# Mutating a minibinder against a phage head completion nuclease

The target was the head completion nuclease of Synechococcus phage S-BM3.

Target sequence: MVWCDKNVGVLEWGSEEIVIPYISPVDSRRHRYFPDFYIKVKNKLGKIDKYIIEIKPKYQVKGPKPGKRKTKTYINEVKTYAVNQAKWKAAEEYCLDRRWKFKILTETELGV

Starting binder: QRRRFDDDDDDDDDPRERRRRRLLKMMFVRLLAGYIQAIDSDGNDPELLAQYRRALRFALRELRRNGAFDFLFAA

Predicted structure:
């Protein structure tokens, strides 16, 4: 494995430690979302950047295909997608309020 | 018919395994931070970006092997 570590100053990080409240579209109640990572970095220009990172397979980001048969499985996929959209909207707002960056990364972005 | 089961045998929570998963997560986080910074700052070094992608692929595979992200990719 070859990697370069000289350009990255990770000052702080957490895994599933940031808590973001959201309203679930399934039950209209307040729930808590725990993103995969929080990362605080100092770049080579000395600026501090703060990220909330969610890693998801591409098919969950795109959602179920419209117009398909309304099986129980399809309905559950639609509900899961709606919940994820609510979570990610709340995470975007959480980050905007704090001047943090929210990123959803799929296998495309990660090259996997 | 329904019984409470208070005794829980959880070998997956071995302290050595928890430490290994945390170390793998830390390696992944450092690589991910470097990758994101390379995209935001440089953007035009395809060889550097390719190196980061290869390292991230390896780190992700190790995390999956150790149960850290299996459910996130399976669902």
């Amino acid at each position: 494995m070859v990697w370069c570590d000289k350009n990255v100053g990770v000052l702080e990080w957490g895994s599933e430690e940031i808590v973001i409240p959201y309203i679930s579209p399934v039950d209209s109640r307040r729930h808590r979302y725990f993103p995969d990572f929080y990362i605080k970095v100092k770049n080579k220009l000395g600026k501090i950047d703060k990220y909330i990172i969610e890693i998801k397979p591409k098919y969950q980001v795109k959602g179920p295909k419209p117009g398909k048969r309304k099986t129980k499985t399809y309905i559950n996929e639609v509900k899961t997608y709606a919940v994820n959209q609510a979570k990610w909207k709340a995470a975007e707002e959480y980050c905007l309020d704090r001047r943090w960056k929210f990123k959803i990364l799929t296998e495309t972005e990660l090259g996997v | 018919q329904r019984r409470r089961f208070d005794d829980d045998d959880d070998d997956d929570d071995d302290p050595r395994e928890r430490r290994r998963r945390r170390l793998l997560k830390m390696m992944f986080v450092r690589l991910l931070a470097g990758y994101i910074q390379a995209i935001d700052s440089d953007g035009n070094d395809p060889e550097l970006l390719a190196q980061y992608r290869r390292a991230l692929r390896f780190a992700l595979r190790e995390l999956r092997r150790n149960g850290a992200f299996d459910f996130l990719f399976a669902a």

All structures and outcomes here were computed predictions, and no binding was measured.

## Trial 1: A38F

Binder A38, in helix 2, had no stable contact with the target. With phenylalanine there, the modelled interface improved, and this design became the template for further mutations. F38 made no stable contact either, so its effect was probably indirect. Binder F71 replaced F73 against target I55, and binder D42 lost its salt bridge to target K44.

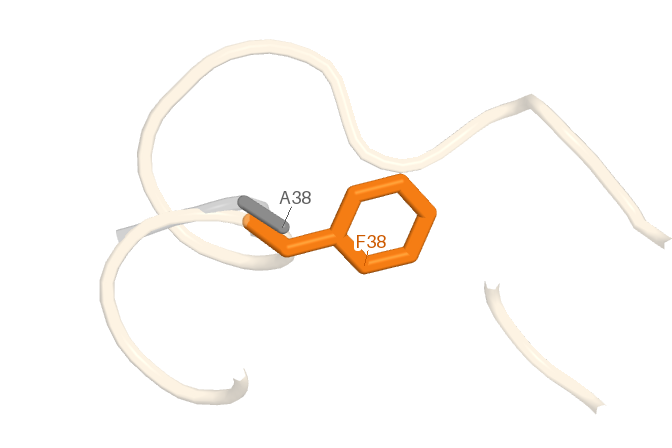
A38F, with the old side chain gray and the new one orange; target residues, blue in other close-ups, are too distant to appear. In every panel, a dashed line is a polar contact in that particular model; some don't hold up in repeat predictions, and the text doesn't count them.

## Trial 2: Q51L/Y52W

In binder helix 3, Q51 had no steady partner, while Y52 rested against target W3. The double mutant was inferior by the score and was dropped. W52 still met target W3 and L51 grazed it, but binder R30 lost its salt bridge to target D5. The added hydrophobic surface apparently offered little in return.

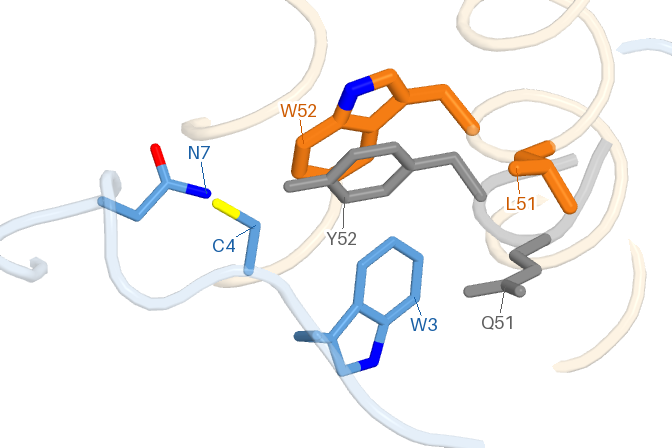
Q51L/Y52W beside target W3, C4 and N7.

## Trial 3: K25V/A33N/Y35F

Binder K25 touched target W13 and hydrogen-bonded to S15. Binder A33 brushed target V8, V10, I39 and V41, and binder Y35 hydrogen-bonded to the backbone of target E109. The modelled interface deteriorated sharply, so the template stayed. The mutant could not be placed reliably. Lost hydrogen bonds or a polar amide facing hydrophobic residues could each have been responsible.

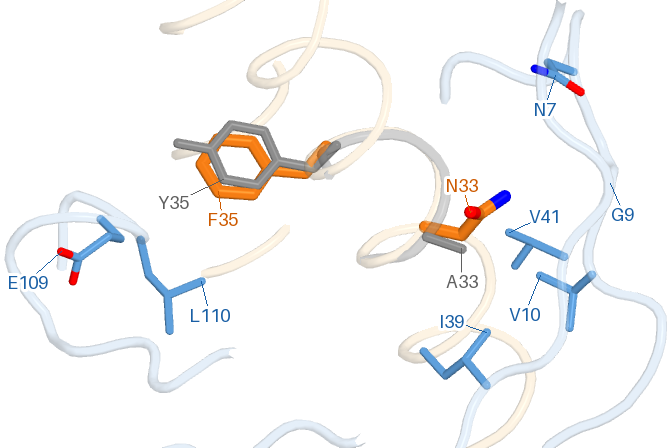
A33N and Y35F with target V10, I39, V41, E109 and L110.

## Trial 4: L31F/F73L

Binder L31 lay against target C4, while F73, in a binder loop, had no lasting contact. By the score, the mutant was about level with the template, which was retained. F31 met target W3 instead, and L73 remained unengaged. Trading one hydrophobic contact for another seemed neutral, even with binder L32 now reaching target I39.

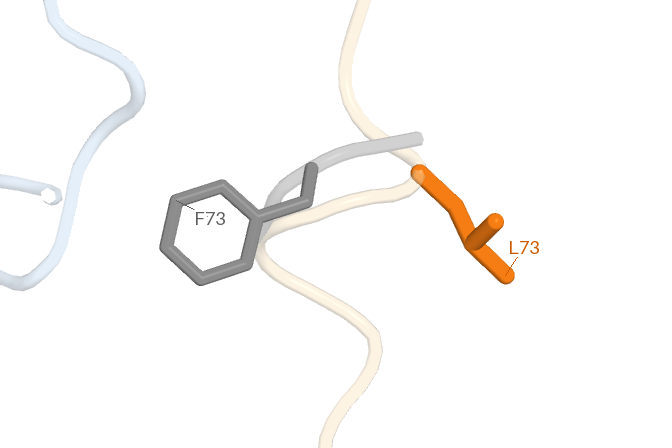
F73L, with the old binder overlaid on the new pose and no target residue near enough to draw.

## Trial 5: A33E/Q51N

Binder A33 lightly touched the target patch of V8, V10, I39 and V41, whereas binder Q51 had no steady partner. These mutations were predicted to weaken binding greatly and were discarded. No dependable binding mode emerged. A33E was the likelier cause, since burying a carboxylate among hydrophobic side chains is costly, but it was not tested alone.

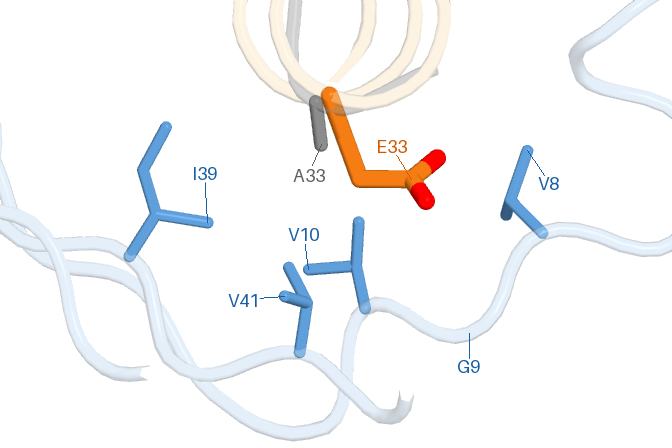
A33E facing target V8, G9, V10, I39 and V41.

## Trial 6: G34P/Q51R

Binder G34, in helix 2, just reached target V8, and binder Q51 was unengaged. This pair proved superior by the score and entered the template. Neither new residue held a stable contact, but the binder shifted. Its D40 packed against target Y51, while its R30 and Q37 lost target D5 and N43, respectively. Proline usually disturbs a helix and may have reshaped this one, though the contacts did not explain the gain.

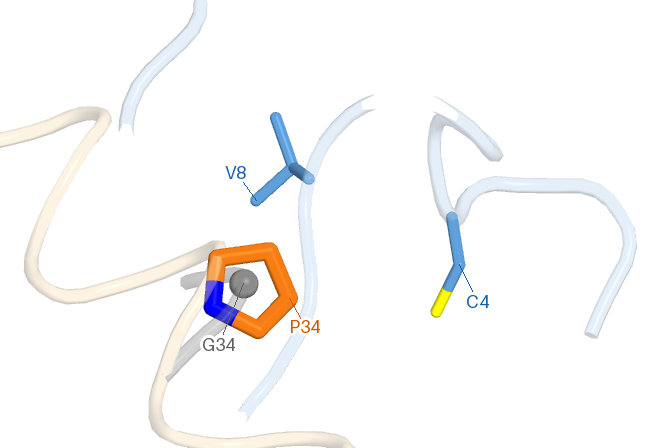
G34P near target C4 and V8.

## Trial 7: M26Y/Y35R

Binder M26 leaned on target W13, and binder Y35 lay against target E109, bonding to its backbone. The result was far inferior by the score, and the template stood. With the binder's placement uncertain, no new contacts could be trusted. A rigid ring at position 26 may have fitted poorly, or position 35 may have needed its tyrosine.

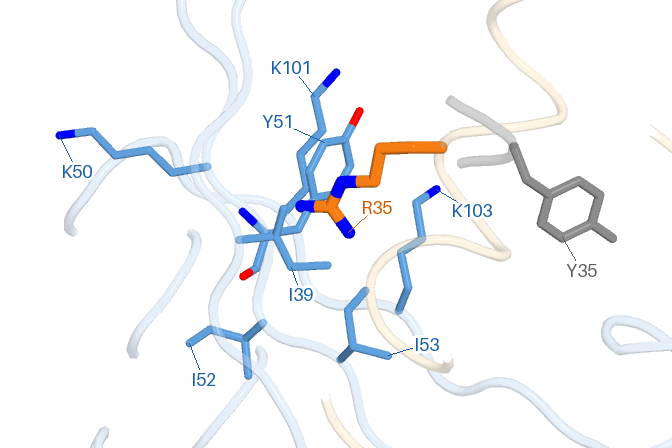
Y35R, with the variant overlaid on the earlier pose, near target I39, Y51, I53, K101 and K103.

## Trial 8: L31Q/Y52D/A55S

In the current template, none of binder L31, Y52 and A55 consistently touched the target. Making all three more polar was predicted to weaken binding severely, and the mutations were dropped. No reliable complex was predicted. Lost contacts could not explain this, but these residues may have helped hold helices 2 and 3 together.

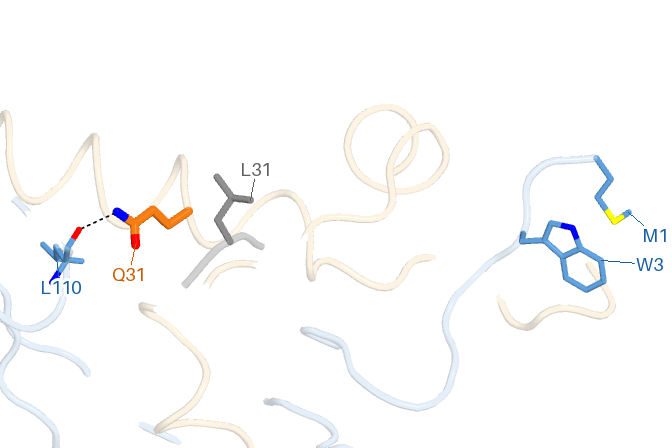
L31Q with target M1, W3 and L110.

## Trial 9: I36T/R51A

Binder I36 sat against target Y51 and I53, while binder R51 had no stable contact. The modelled interface deteriorated badly, leaving the template unchanged. The binder had no well-defined position. Threonine, smaller and more polar than isoleucine, probably covered that target strand poorly, although R51A may have contributed.

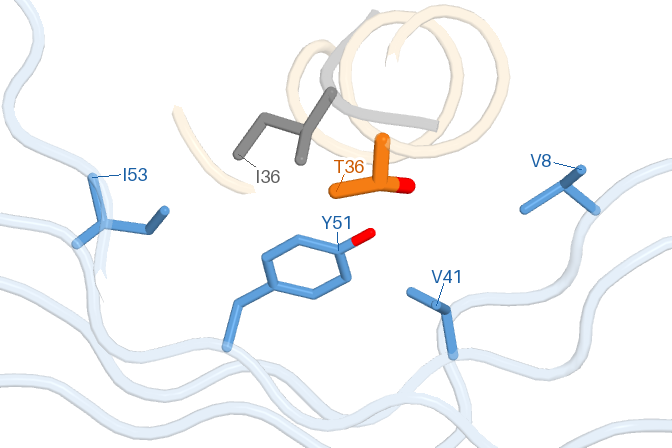
I36T among target V8, V41, Y51 and I53.

## Trial 10: F5R/D6R/I36L

F5 and D6, in binder helix 1, had no steady target partners, while I36 contacted target Y51 and I53. Together the mutations were predicted to strengthen binding, and all were carried forward. L36 kept both partners, and the arginines found none. Binder L32 gained target I39, and binder Q37 gained target V8 and a hydrogen bond to D49. Leucine, which suits helices better than isoleucine, may have helped seat its neighbours, but its share was not isolated.

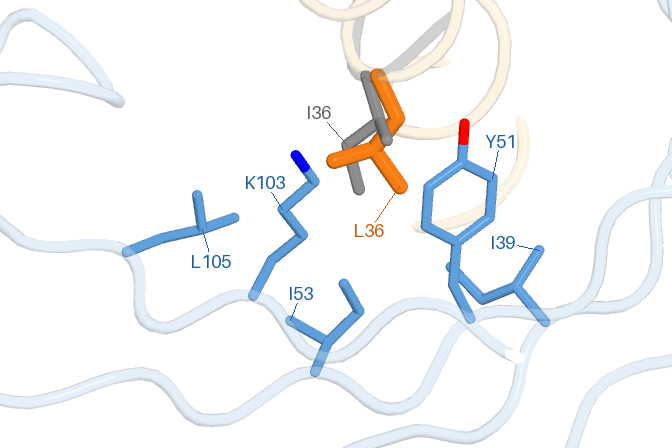
I36L with target I39, Y51, I53, K103 and L105.

## Trial 11: R53A/A55K

Binder R53, in helix 3, hydrogen-bonded to the backbone of target T108 and E109 and touched G111. Binder A55 was unengaged. By the score, the mutant was inferior, and it was set aside. A53 only skimmed target L110 and G111, and binder L32 lost target I39. Arginine suits the exposed carbonyls at a helix end, so its removal plausibly mattered, though K55 could have acted indirectly.

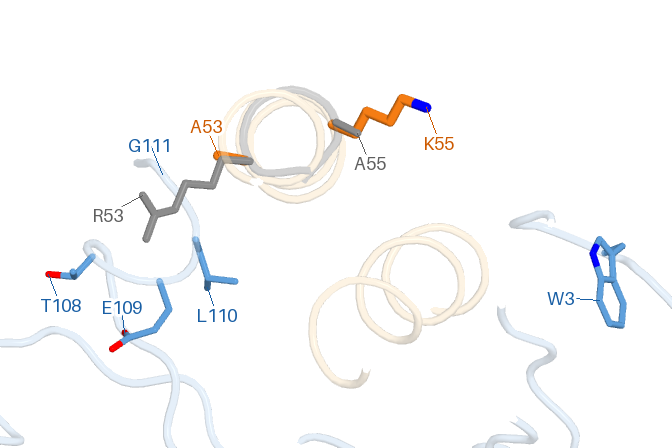
R53A/A55K with target W3 and T108 through G111.

## Trial 12: L36Y

Binder L36 was nestled against target Y51 and I53. This single mutation made the modelled interface deteriorate steeply, so leucine stayed. No trustworthy pose remained. Since isoleucine and leucine both fitted, and the threonine variant had fared poorly, the site appeared to favor a medium aliphatic side chain, with too little room for tyrosine.

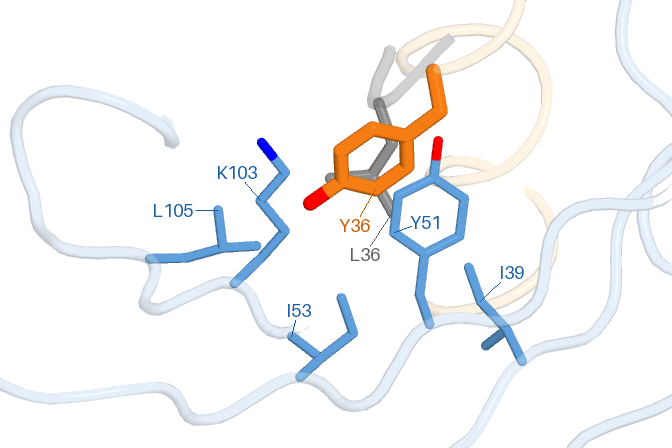
L36Y beside target I39, Y51, I53, K103 and L105.

## Trial 13: L32A/A33F

Binder L32 contacted target I39, I53 and L105, and binder A33 grazed the neighbouring valine-rich patch. Predicted binding weakened drastically, and the template was kept. The mutant had no reliable placement. Alanine could have left a cavity at position 32, while phenylalanine could have crowded position 33.

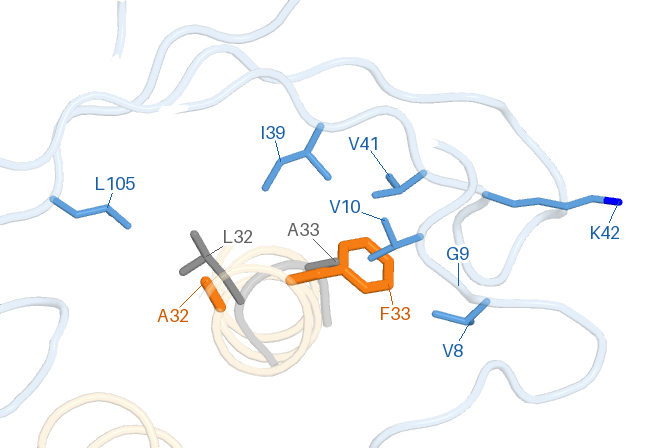
L32A/A33F with target V8, V10, I39, V41 and L105.

## Trial 14: P34M

Binder P34 by now rested on target V8. Methionine was inferior by the score, so proline remained. M34 contacted target C4 instead. Proline's compact ring or its constraint on the backbone may have suited this spot, consistent with the earlier gain when it replaced glycine alongside Q51R.

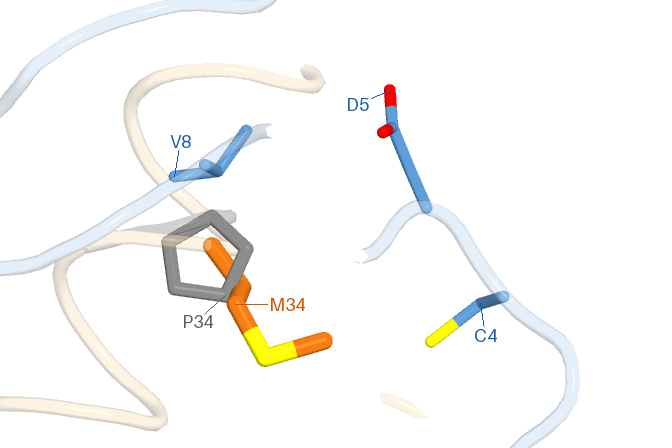
P34M near target C4, D5 and V8.

## Trial 15: M26R/L60F

Binder M26 touched target W13, and binder L60, in helix 3, touched target L110. The modelled interface improved, and both mutations joined the template. R26 stayed on target W13, while F60 spanned target I55, L110 and V112.

The pose shifted, bringing binder F28 onto target L110 and letting binder R57 hydrogen-bond to the backbone of target T108 and E109. Binder Y35 and R53 lost backbone bonds there, and binder V29 lost target V10. Fuller hydrophobic packing by F60 and a cation–π interaction from R26 were both plausible, but neither mutation was tested separately.

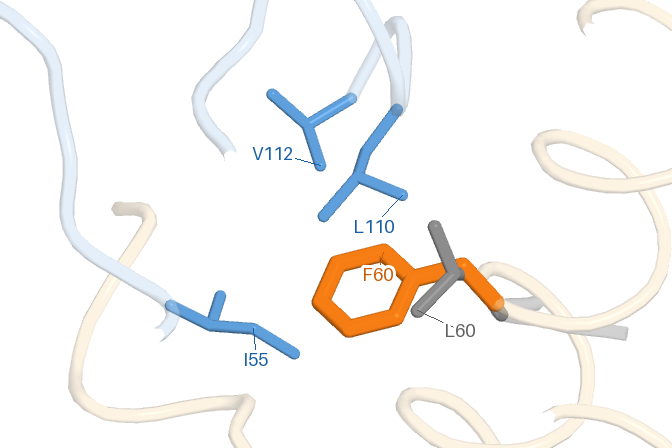
L60F with target I55, L110 and V112.

## Trial 16: D7E/Q37A

Binder D7, in a loop, had no stable contact. Binder Q37 lay against target V41 and N43 and hydrogen-bonded to D49 and Y51. The pair was predicted to weaken binding and was not kept. E7 was unengaged, and A37 reached only target V8. The binder moved, and its R57 lost its bonds to the target backbone. Removing the glutamine's hydrogen bonds seemed the likelier cause.

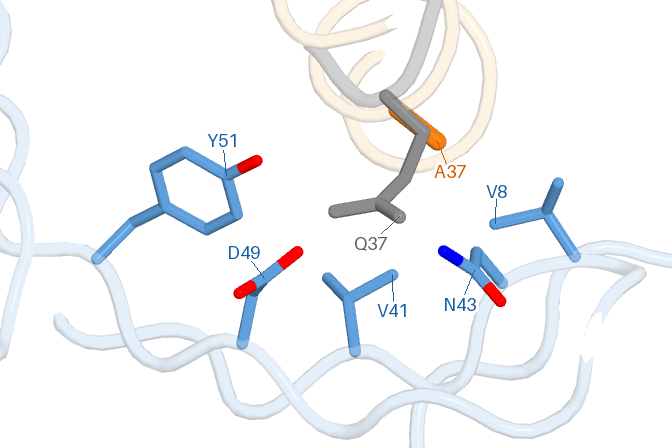
Q37A with target V8, V41, N43, D49 and Y51.

## Trial 17: K25R

Binder K25 ran along target W13 and F37 and hydrogen-bonded to S15. Arginine was far inferior by the score, and lysine stayed. R25 kept both aromatic partners but lacked the bond to target S15. As the pose changed, binder Q37, R57 and L72 also lost contacts, although binder D40 and Y52 gained some. Positive charge alone was apparently insufficient, and the broader guanidinium group may have displaced the helix.

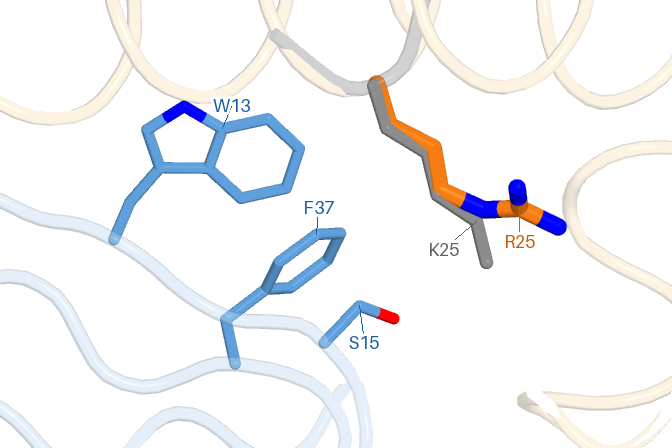
K25R beside target W13, S15 and F37.

## The final design and what the target favors

The best design came from trial 15 and carried F5R/D6R/M26R/G34P/I36L/A38F/Q51R/L60F. It was far superior to the start by the score, with a confidently predicted interface.

Final binder: QRRRRRDDDDDDDDPRERRRRRLLKRMFVRLLAPYLQFIDSDGNDPELLARYRRALRFAFRELRRNGAFDFLFAA

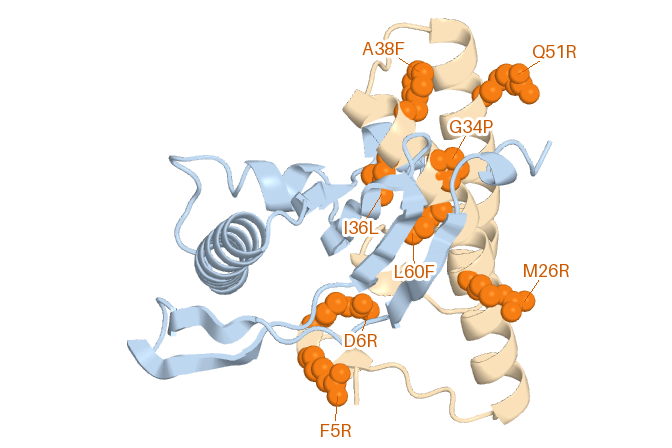
The final complex, with the target pale blue, the binder pale orange and the mutated side chains as orange spheres.

The predictions favored a hydrophobic face on binder helix 2, with F28, V29, L32 and L36 covering target strand residues W13, F37, I39, Y51, I53, I55 and L105. Polar groups flanked it: binder K25 bonded to target S15, binder Q37 to target D49 and Y51, and binder D40 formed salt bridges with target K101 and K103.

On helix 3, the favored design offered an arginine to the backbone of target T108 and E109, and an aromatic F60 to target I55, L110 and V112. Binder F69, L72 and F73 extended the hydrophobic cover around target I55. The predictions also preferred P34 and F38 in the binder, possibly for their effects on helix shape.

The clearest things to avoid were arginine at binder position 25 and tyrosine at 36, followed by methionine at 34. Less certainly, because the mutations came in combination, the predictions argued against enlarging binder A33, replacing Y35, trimming L32, Q37 or R53, and making L31, Y52 and A55 more polar together.